# Nanobody substitutions against a DUF424 domain-containing protein

Our target is a DUF424 domain-containing protein from Methanomassiliicoccales.

Target sequence: MSDIRVKVHRRGGDVLIAACDSDLVGRKLMEGELRLEVSDEFYGGDRGNEEMLLNRLAMATMANLVGVNVCRIAAEHDFIDRECVMTIEGVPHAQMVRY

Starting nanobody sequence: EVQLVESGGGVVQPGGSLRLSCAASGFTSNSFLMYWYRQAAGIERELIAFIMYNGRAYYVDSVKGRFTISRDNSENTMYLQMNSLRAEDTGLYYCAKLDIYGSDGFEVIWGQGTLVTVSS

Modelled complex:
């Protein structure tokens, strides 16, 4: 059983990883003016585990991460700073950008 | 359609300061991250900073401590305060945001850029 979903999006030289905890696909989160839709089209990629997520993040120029598990994994392996994780309706969200 | 317009660039001496602005128009309520990039002549654009909707910011090492990014969500505007400017900061400064639509891609929305020249 996988507990995360990971989708690769490519455009030109950019590789963006959209990853979320599996139970979040389809959720619409709102807090103030901030809105995040965890759409199947963007986040509903391959079911996977920690190893797959880490392999994809190592290749990525950008990442959108939603959920406790994906944000924890990314932070534990220094893909994101824990201080840059924010919450929307209590759900952790982070984005990674590198050259 | 989302448009980004930078302003505030100019000529300044080393050690000086400038404040850049990036005004966003169109539908922008889903802008979790906004970015500042710069491009010196003959070099690829480089990320220098980004800011989250809640105001948390990230900086590359070369600007950390000298540059401060901020945003005003009610005005859909992002700012870059640049202090202690050096000749190596000279370049065209762009703001950007990542629009995420559909399953087959994403769109990076770029402004036209504002020129910063640091010369003695």
């Amino acid at each position: 059983m996988s507990d995360i979903r990971v989708k690769v999006h490519r455009r030109g030289g950019d590789v963006l990883i959209a990853a979320c905890d599996s139970d979040l696909v389809g959720r619409k989160l709102m807090e103030g003016e901030l809105r995040l839709e965890v759409s199947d089209e963007f986040y509903g990629g391959d079911r996977g585990n920690e190893e797959m997520l880490l392999n994809r993040l190592a290749m990525a120029t950008m990442a959108n991460l939603v959920g406790v598990n994906v944000c924890r994994i990314a932070a534990e392996h220094d893909f994101i700073d824990r201080e840059c994780v924010m919450t929307i309706e209590g759900v952790p969200h982070a984005q990674m950008v590198r050259y | 359609e989302v448009q980004l317009v930078e302003s505030g660039g100019g000529v300044v001496q080393p050690g000086g300061s400038l404040r850049l602005s990036c005004a966003a128009s169109g539908f922008t309520s889903n802008s979790f991250l906004m970015y500042w990039y710069r491009q010196a002549a003959g070099i690829e654009r480089e990320l220098i900073a980004f800011i989250m909707y809640n105001g948390r910011a990230y900086y590359v090492d070369s600007v950390k401590g000298r540059f401060t990014i901020s945003r005003d969500n009610s005005e859909n505007t992002m700012y870059l305060q640049m202090n202690s400017l050096r000749a190596e900061d000279t370049g065209l400064y762009y703001c950007a945001k990542l629009d995420i639509y559909g399953s087959d891609g994403f769109e990076v929305i770029w402004g036209q850029g504002t020129l910063v020249t640091v010369s003695s």

Everything we say about structures and binding here comes from computation, not measurement.

## 1. S103E and V108E

We begin with S103E and V108E in the nanobody's CDR3, numbering each chain sequentially, and the candidate comes out behind in the prediction. Neither it nor the start can be placed reliably on the target, so contacts cannot tell us why. The start remains our parent sequence.

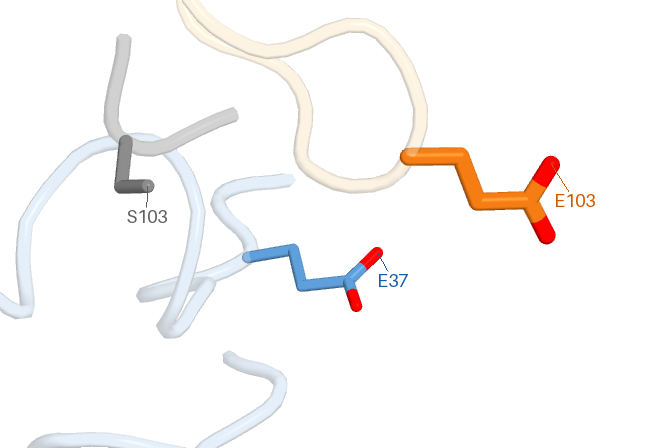
S103E near target E37, with the old binder laid onto the new pose, the old side chain gray, the new one orange and target residues blue. Each close-up shows one of several predicted models, with close polar atoms joined by dashes; only those that persist from model to model count as bonds in the text.

## 2. L33T and R56N

Next, L33T in CDR1 and R56N in CDR2 are together computed to be unfavorable. The binder gives up some hydrophobic surface and a positive charge, but we still have no trustworthy complex to interpret. We keep neither substitution.

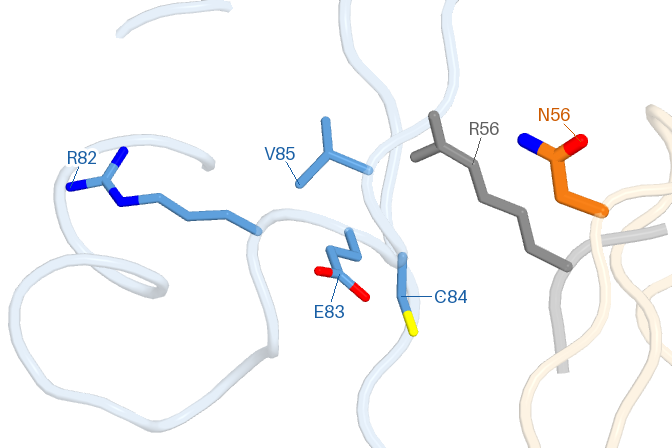
R56N beside target R82, E83, C84 and V85.

## 3. Y58H

With Y58H alone, in CDR2, computed binding goes up. We now have a credible pose, in which H58 rests against target D81 and C84. The smaller ring may fit better there, though we have no reliable view of the tyrosine for comparison. This becomes the parent sequence.

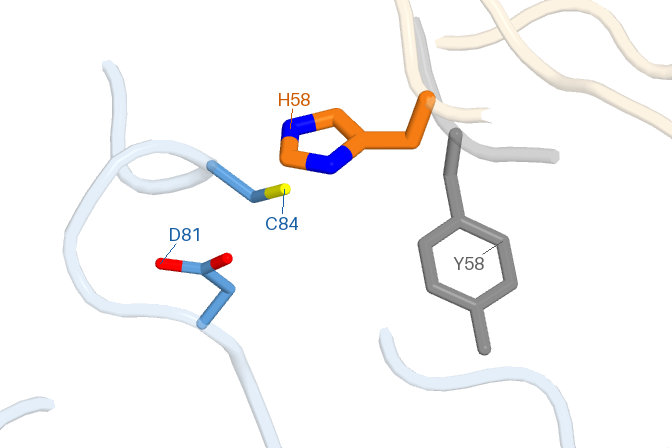
Y58H with target D81 and C84.

## 4. L33Q and M52S

L33Q with M52S is predicted to improve binding, and we carry both forward. Where leucine simply lay against target Q95, glutamine's amide hydrogen-bonds to its backbone. Serine keeps methionine's contact with target C84 but gives up M86. The pose shifts too, letting binder T28 hydrogen-bond to target E33, so we cannot credit any single interaction.

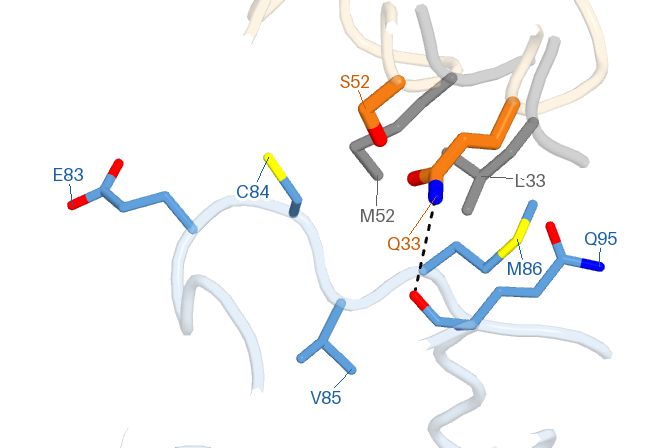
M52S and L33Q with target E83, C84, V85, M86 and Q95.

## 5. I100L and Y101L

In CDR3, I100L and Y101L leave predicted binding about the same. Position 100 keeps target H93 but loses L36 and N64, while position 101 keeps target R35 but loses L34 and L36. Perhaps those contacts contribute little in this pose. The parent sequence stands.

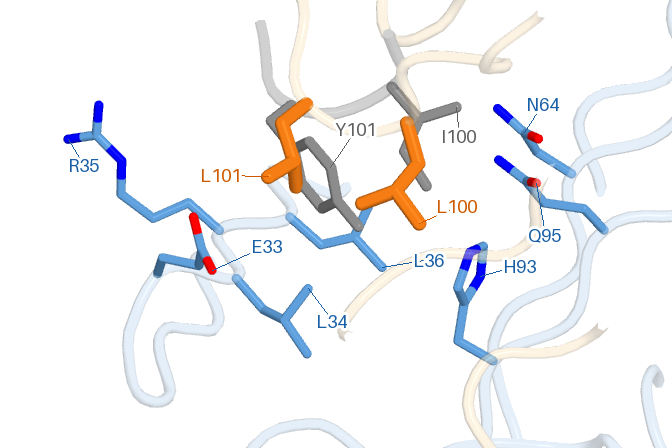
I100L and Y101L among target residues including L34, R35, L36, N64 and H93.

## 6. Y53F and Y59F

Now Y53F and Y59F remove two hydroxyls from CDR2, and the candidate comes out ahead in the prediction. Position 53 loses its hydrogen bond to the backbone of target V85, but its ring now covers C84 and V85 as well as M86, a plausible match of nonpolar surfaces. Position 59 only grazes target Y99 either way. We keep both substitutions.

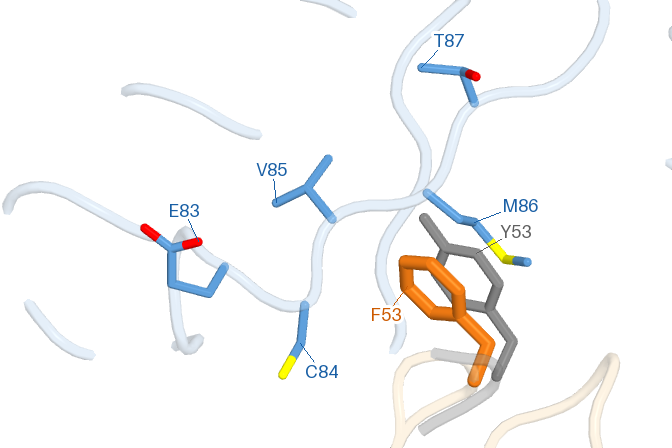
Y53F along target E83, C84, V85, M86 and T87.

## 7. F32L, F50R and H58Y

With F32L, F50R and H58Y, computed binding goes down sharply. In the parent sequence, F32 lies against target E33 and L34, F50 meets target Y99, and H58 hydrogen-bonds to target D81 and Y99. The candidate has no dependable pose, and we drop it. Undoing Y58H is a reasonable suspect, but either lost phenylalanine could matter too.

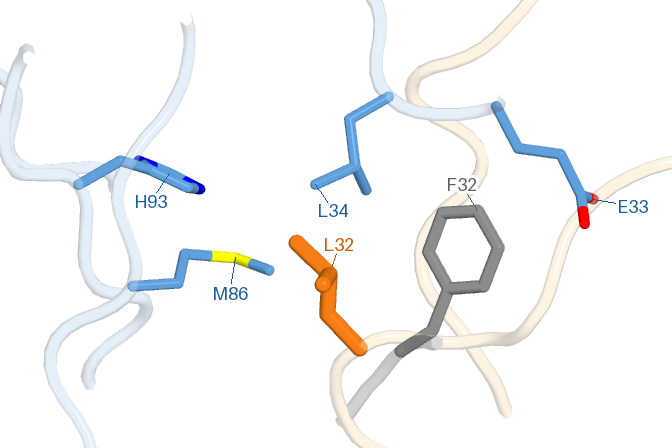
F32L near target E33, L34, M86 and H93, with the variant laid onto the earlier pose.

## 8. F53Y

F53Y by itself is predicted to impair binding. Tyrosine still covers target C84, V85 and M86 and regains the bond to the V85 backbone, but binder H58 loses its hydrogen bond to target Y99. A new hydrogen bond, it seems, need not repay what changes around it. We stay with F53.

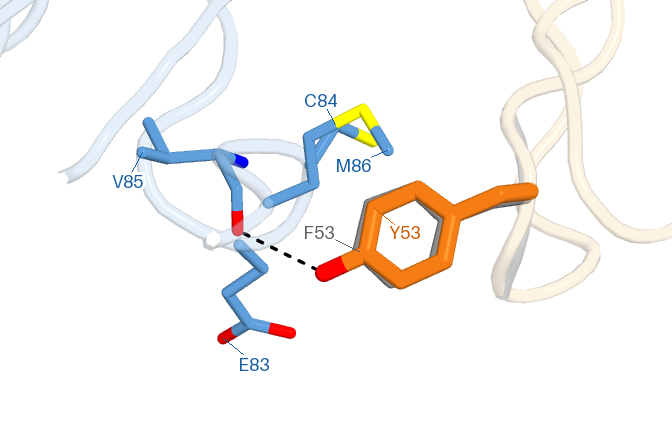
F53Y against target E83, C84, V85 and M86.

## 9. S31Y and R56Y

The pair S31Y and R56Y is computed to be strongly unfavorable, and we set it aside. Y31 leans on target L34, which serine only brushed. Y56 replaces arginine's salt bridge to target D81 with a hydrogen bond. The pose moves, separating binder T28 from target E33. Added bulk, lost charge pairing or both could be responsible.

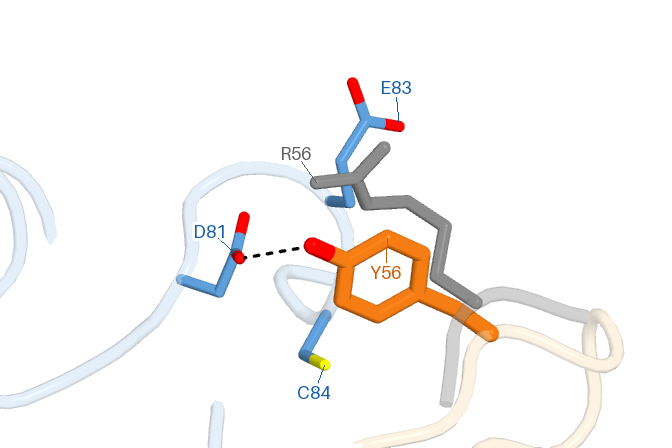
R56Y with target D81, E83 and C84.

## 10. F53L

F53L comes out far behind in the prediction. Phenylalanine spans target C84, V85 and M86, whereas leucine reaches only M86, and binder H58 loses its hydrogen bond to target D81. We can infer that hydrophobicity alone is not enough at position 53, and that a broad ring helps. The parent sequence is unchanged.

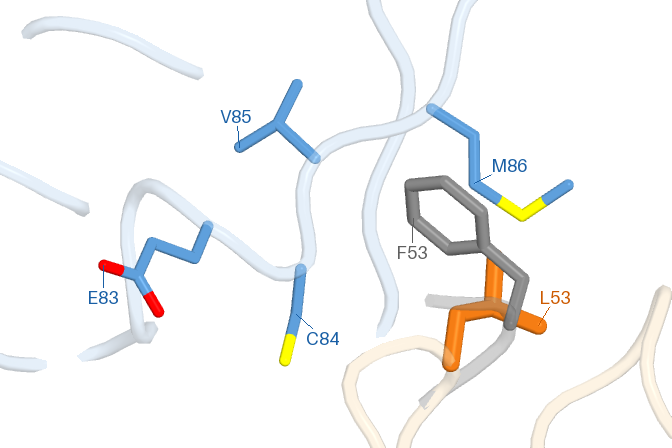
F53L beside target E83, C84, V85 and M86.

## 11. S52M

Restoring methionine through S52M is predicted to diminish binding. The longer side chain touches target M86 as well as C84, but the pose shifts, and binder T28 and F32 both lose hold of target E33. In this background, the extra packing may not cover that cost, so we retain serine.

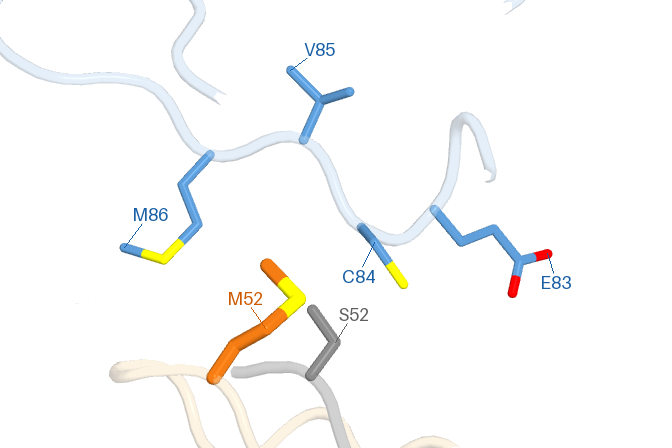
S52M with target E83, C84, V85 and M86.

## 12. S52M, F53Y and D104G

Now take S52M, F53Y and D104G together: they are predicted to boost binding greatly, and all three enter the parent sequence. In a shifted pose, M52 extends from target C84 across V85 and M86, the patch F53 had covered, while Y53 sits against target L34 and M86. Position 104 trades a salt bridge with target R11 for a hydrogen bond from its own backbone to target H9. Binder F32 also gains target H93 and Q95.

Notice that two of these substitutions were unfavorable alone. They may accommodate each other, or flexible glycine may permit the new arrangement; this candidate cannot separate those explanations.

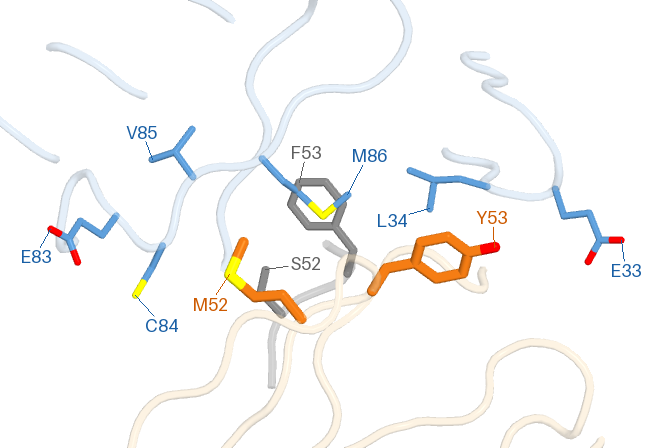
F53Y and S52M near target E33, L34 and E83 through M86, with the old binder laid onto the new pose.

## 13. S31R and R56Y

Computed binding goes down steeply with S31R and R56Y, and we keep neither. R31 gains a salt bridge to target E31 but loses serine's bond to the backbone of target R35. Y56 hydrogen-bonds to target D81 instead of the E83 backbone, and the pose shifts. Every candidate replacing R56 has fallen behind, though always with another substitution alongside.

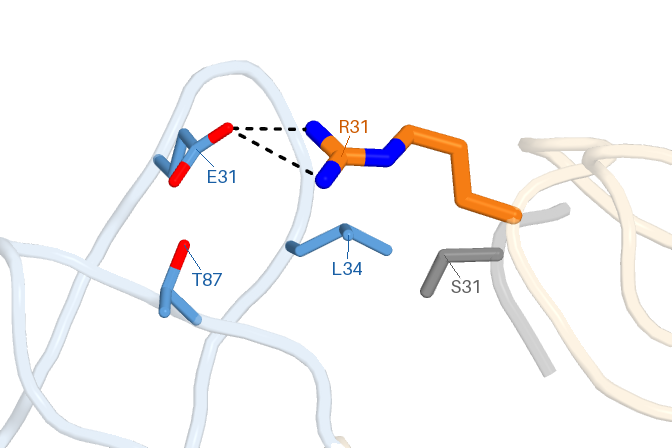
S31R near target E31, L34 and T87, with the old binder laid onto the new pose.

## 14. V108R

V108R is predicted to impair binding severely. Arginine keeps valine's contact with target M62 and adds a salt bridge to target D14, which looks attractive locally. But the binder moves, and its F32 loses target H93 and Q95. A compact, nonpolar side chain may better preserve the overall fit, and valine stays.

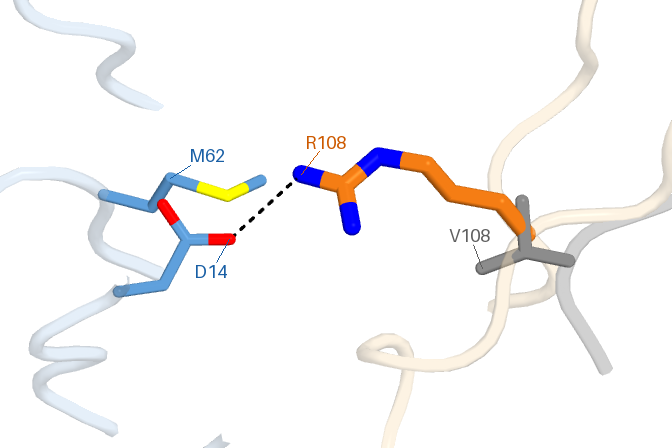
V108R near target D14 and M62, with the old binder laid onto the new pose.

## 15. N30Q, M52Y and I100F

The candidate carrying N30Q, M52Y and I100F comes out far behind in the prediction. Q30 loses asparagine's hydrogen bonds to the target backbone at E33 and R35. Y52 keeps target C84 but loses V85 and M86, while F100 touches target N64 in addition to F42. With three side chains enlarged at once, we cannot assign blame, and none goes forward.

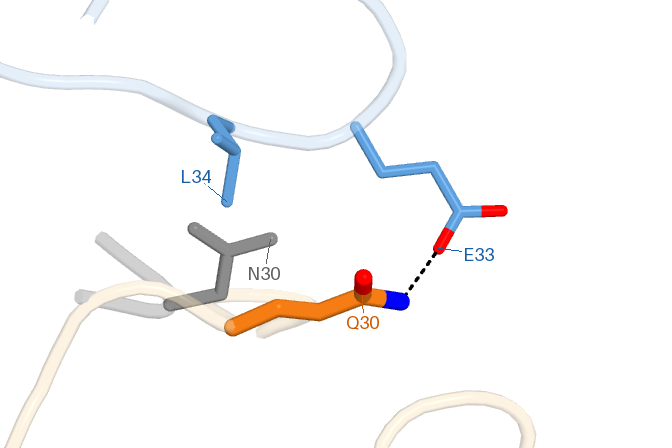
N30Q near target E33 and L34, with the old binder laid onto the new pose.

## 16. N30M and S31G

In CDR1, N30M with S31G is computed to be favorable, giving us a new parent sequence. The old residues hydrogen-bonded to the target backbone at E33 and R35. Now M30 has no persistent partner, and G31 only skims target L34. These contacts do not explain the gain, but they suggest that those hydrogen bonds are dispensable.

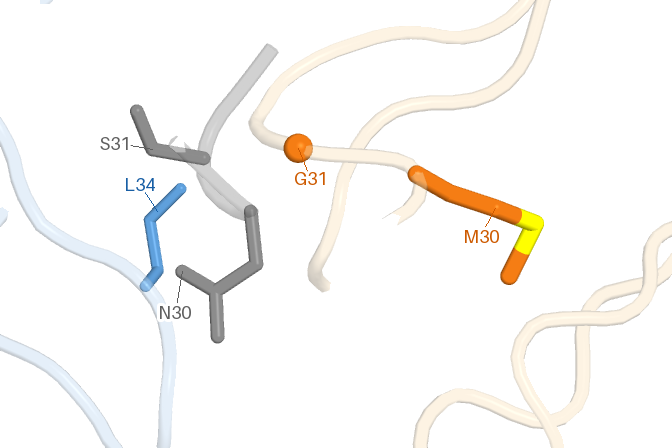
S31G and N30M near target L34, with the old binder laid onto the new pose.

## 17. G31K and S103I

G31K and S103I are predicted to diminish binding greatly, so both are left behind. G31 and S103 made only glancing contact with target L34 and E41, respectively, yet the candidate cannot be placed with confidence. Small residues may matter here for clearance or loop shape.

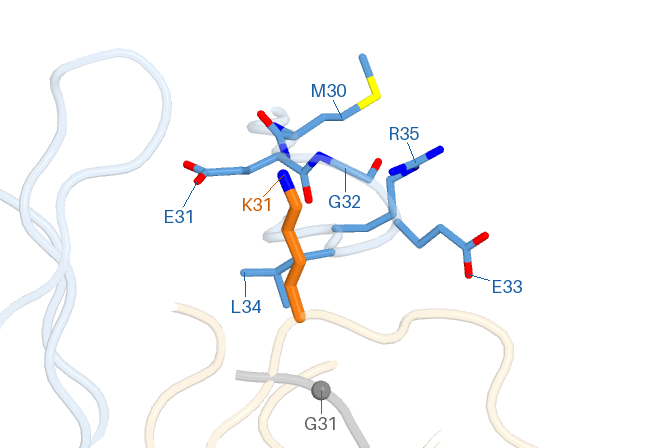
G31K near target M30 through R35, with the variant laid onto the earlier pose.

## 18. M52L and I100L

With M52L and I100L, computed binding goes down. L52 holds target C84 but loses V85, while L100 meets target F42 and N64 just as isoleucine does. Branched leucine may follow the surface less well than flexible methionine, although neither substitution is isolated. We keep the parent sequence.

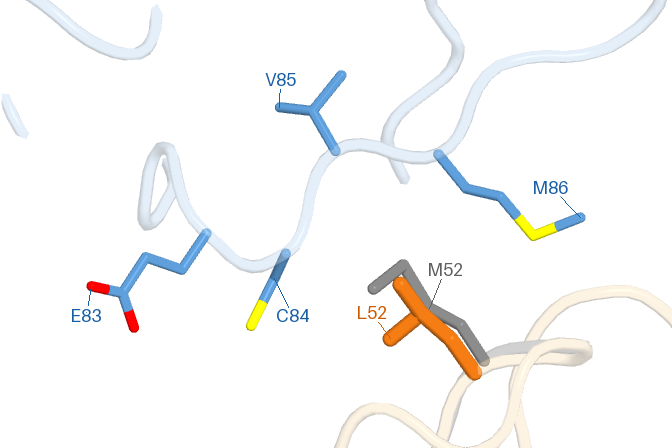
M52L against target E83, C84, V85 and M86.

## 19. G104Y and F106W

G104Y with F106W is computed to be unfavorable. Glycine lightly touched target E41 and F42, whereas Y104 engages target R11. W106 retains all of phenylalanine's partners, adds target F42, and hydrogen-bonds through its backbone to R11, which binder E107 no longer touches. The contacts offer no clear reason for the setback, and we adopt neither substitution.

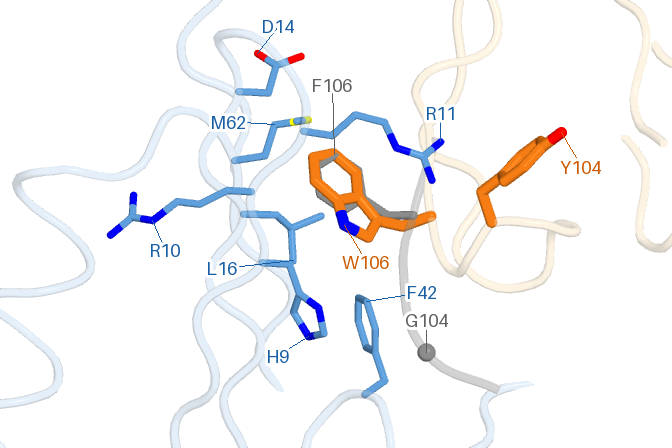
F106W and G104Y with target H9, R10, R11, D14, L16, F42 and M62.

## What the predictions favor

Candidate 16 is our best overall, far ahead of the start in predicted binding and with a confidently modelled interface. It differs from the start by N30M, S31G, L33Q, Y58H, Y59F and D104G.

Final sequence: EVQLVESGGGVVQPGGSLRLSCAASGFTSMGFQMYWYRQAAGIERELIAFIMYNGRAHFVDSVKGRFTISRDNSENTMYLQMNSLRAEDTGLYYCAKLDIYGSGGFEVIWGQGTLVTVSS

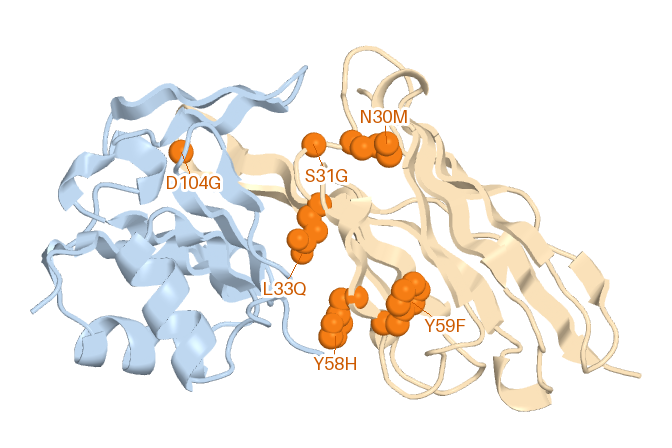
The whole final complex, with the target pale blue, the binder pale orange and side chains that differ from the start as orange spheres.

So what does this target want? In CDR2, the predictions favor flexible, nonpolar M52 on target C84 and V85, beside aromatic Y53 on target L34 and M86, a pairing that comes out ahead together with G104. They favor histidine at 58, hydrogen-bonding to target Y99, and probably a positive residue at 56, facing target E83.

In CDR1, the preferred model sets aromatic F32 among target L34, M86 and H93, with the Q33 amide bonded to the backbone of target Q95. In CDR3, it uses hydrophobic side chains: I100 on target F42, F106 across target H9 to R11, L16 and M62, and compact V108 on target M62.

The predictions argue against leucine at binder position 53 and arginine at 108 and, less directly, against bulky residues at 31 or replacing R56. Above all, they caution us against adding a salt bridge or hydrogen bond at the expense of the fit elsewhere.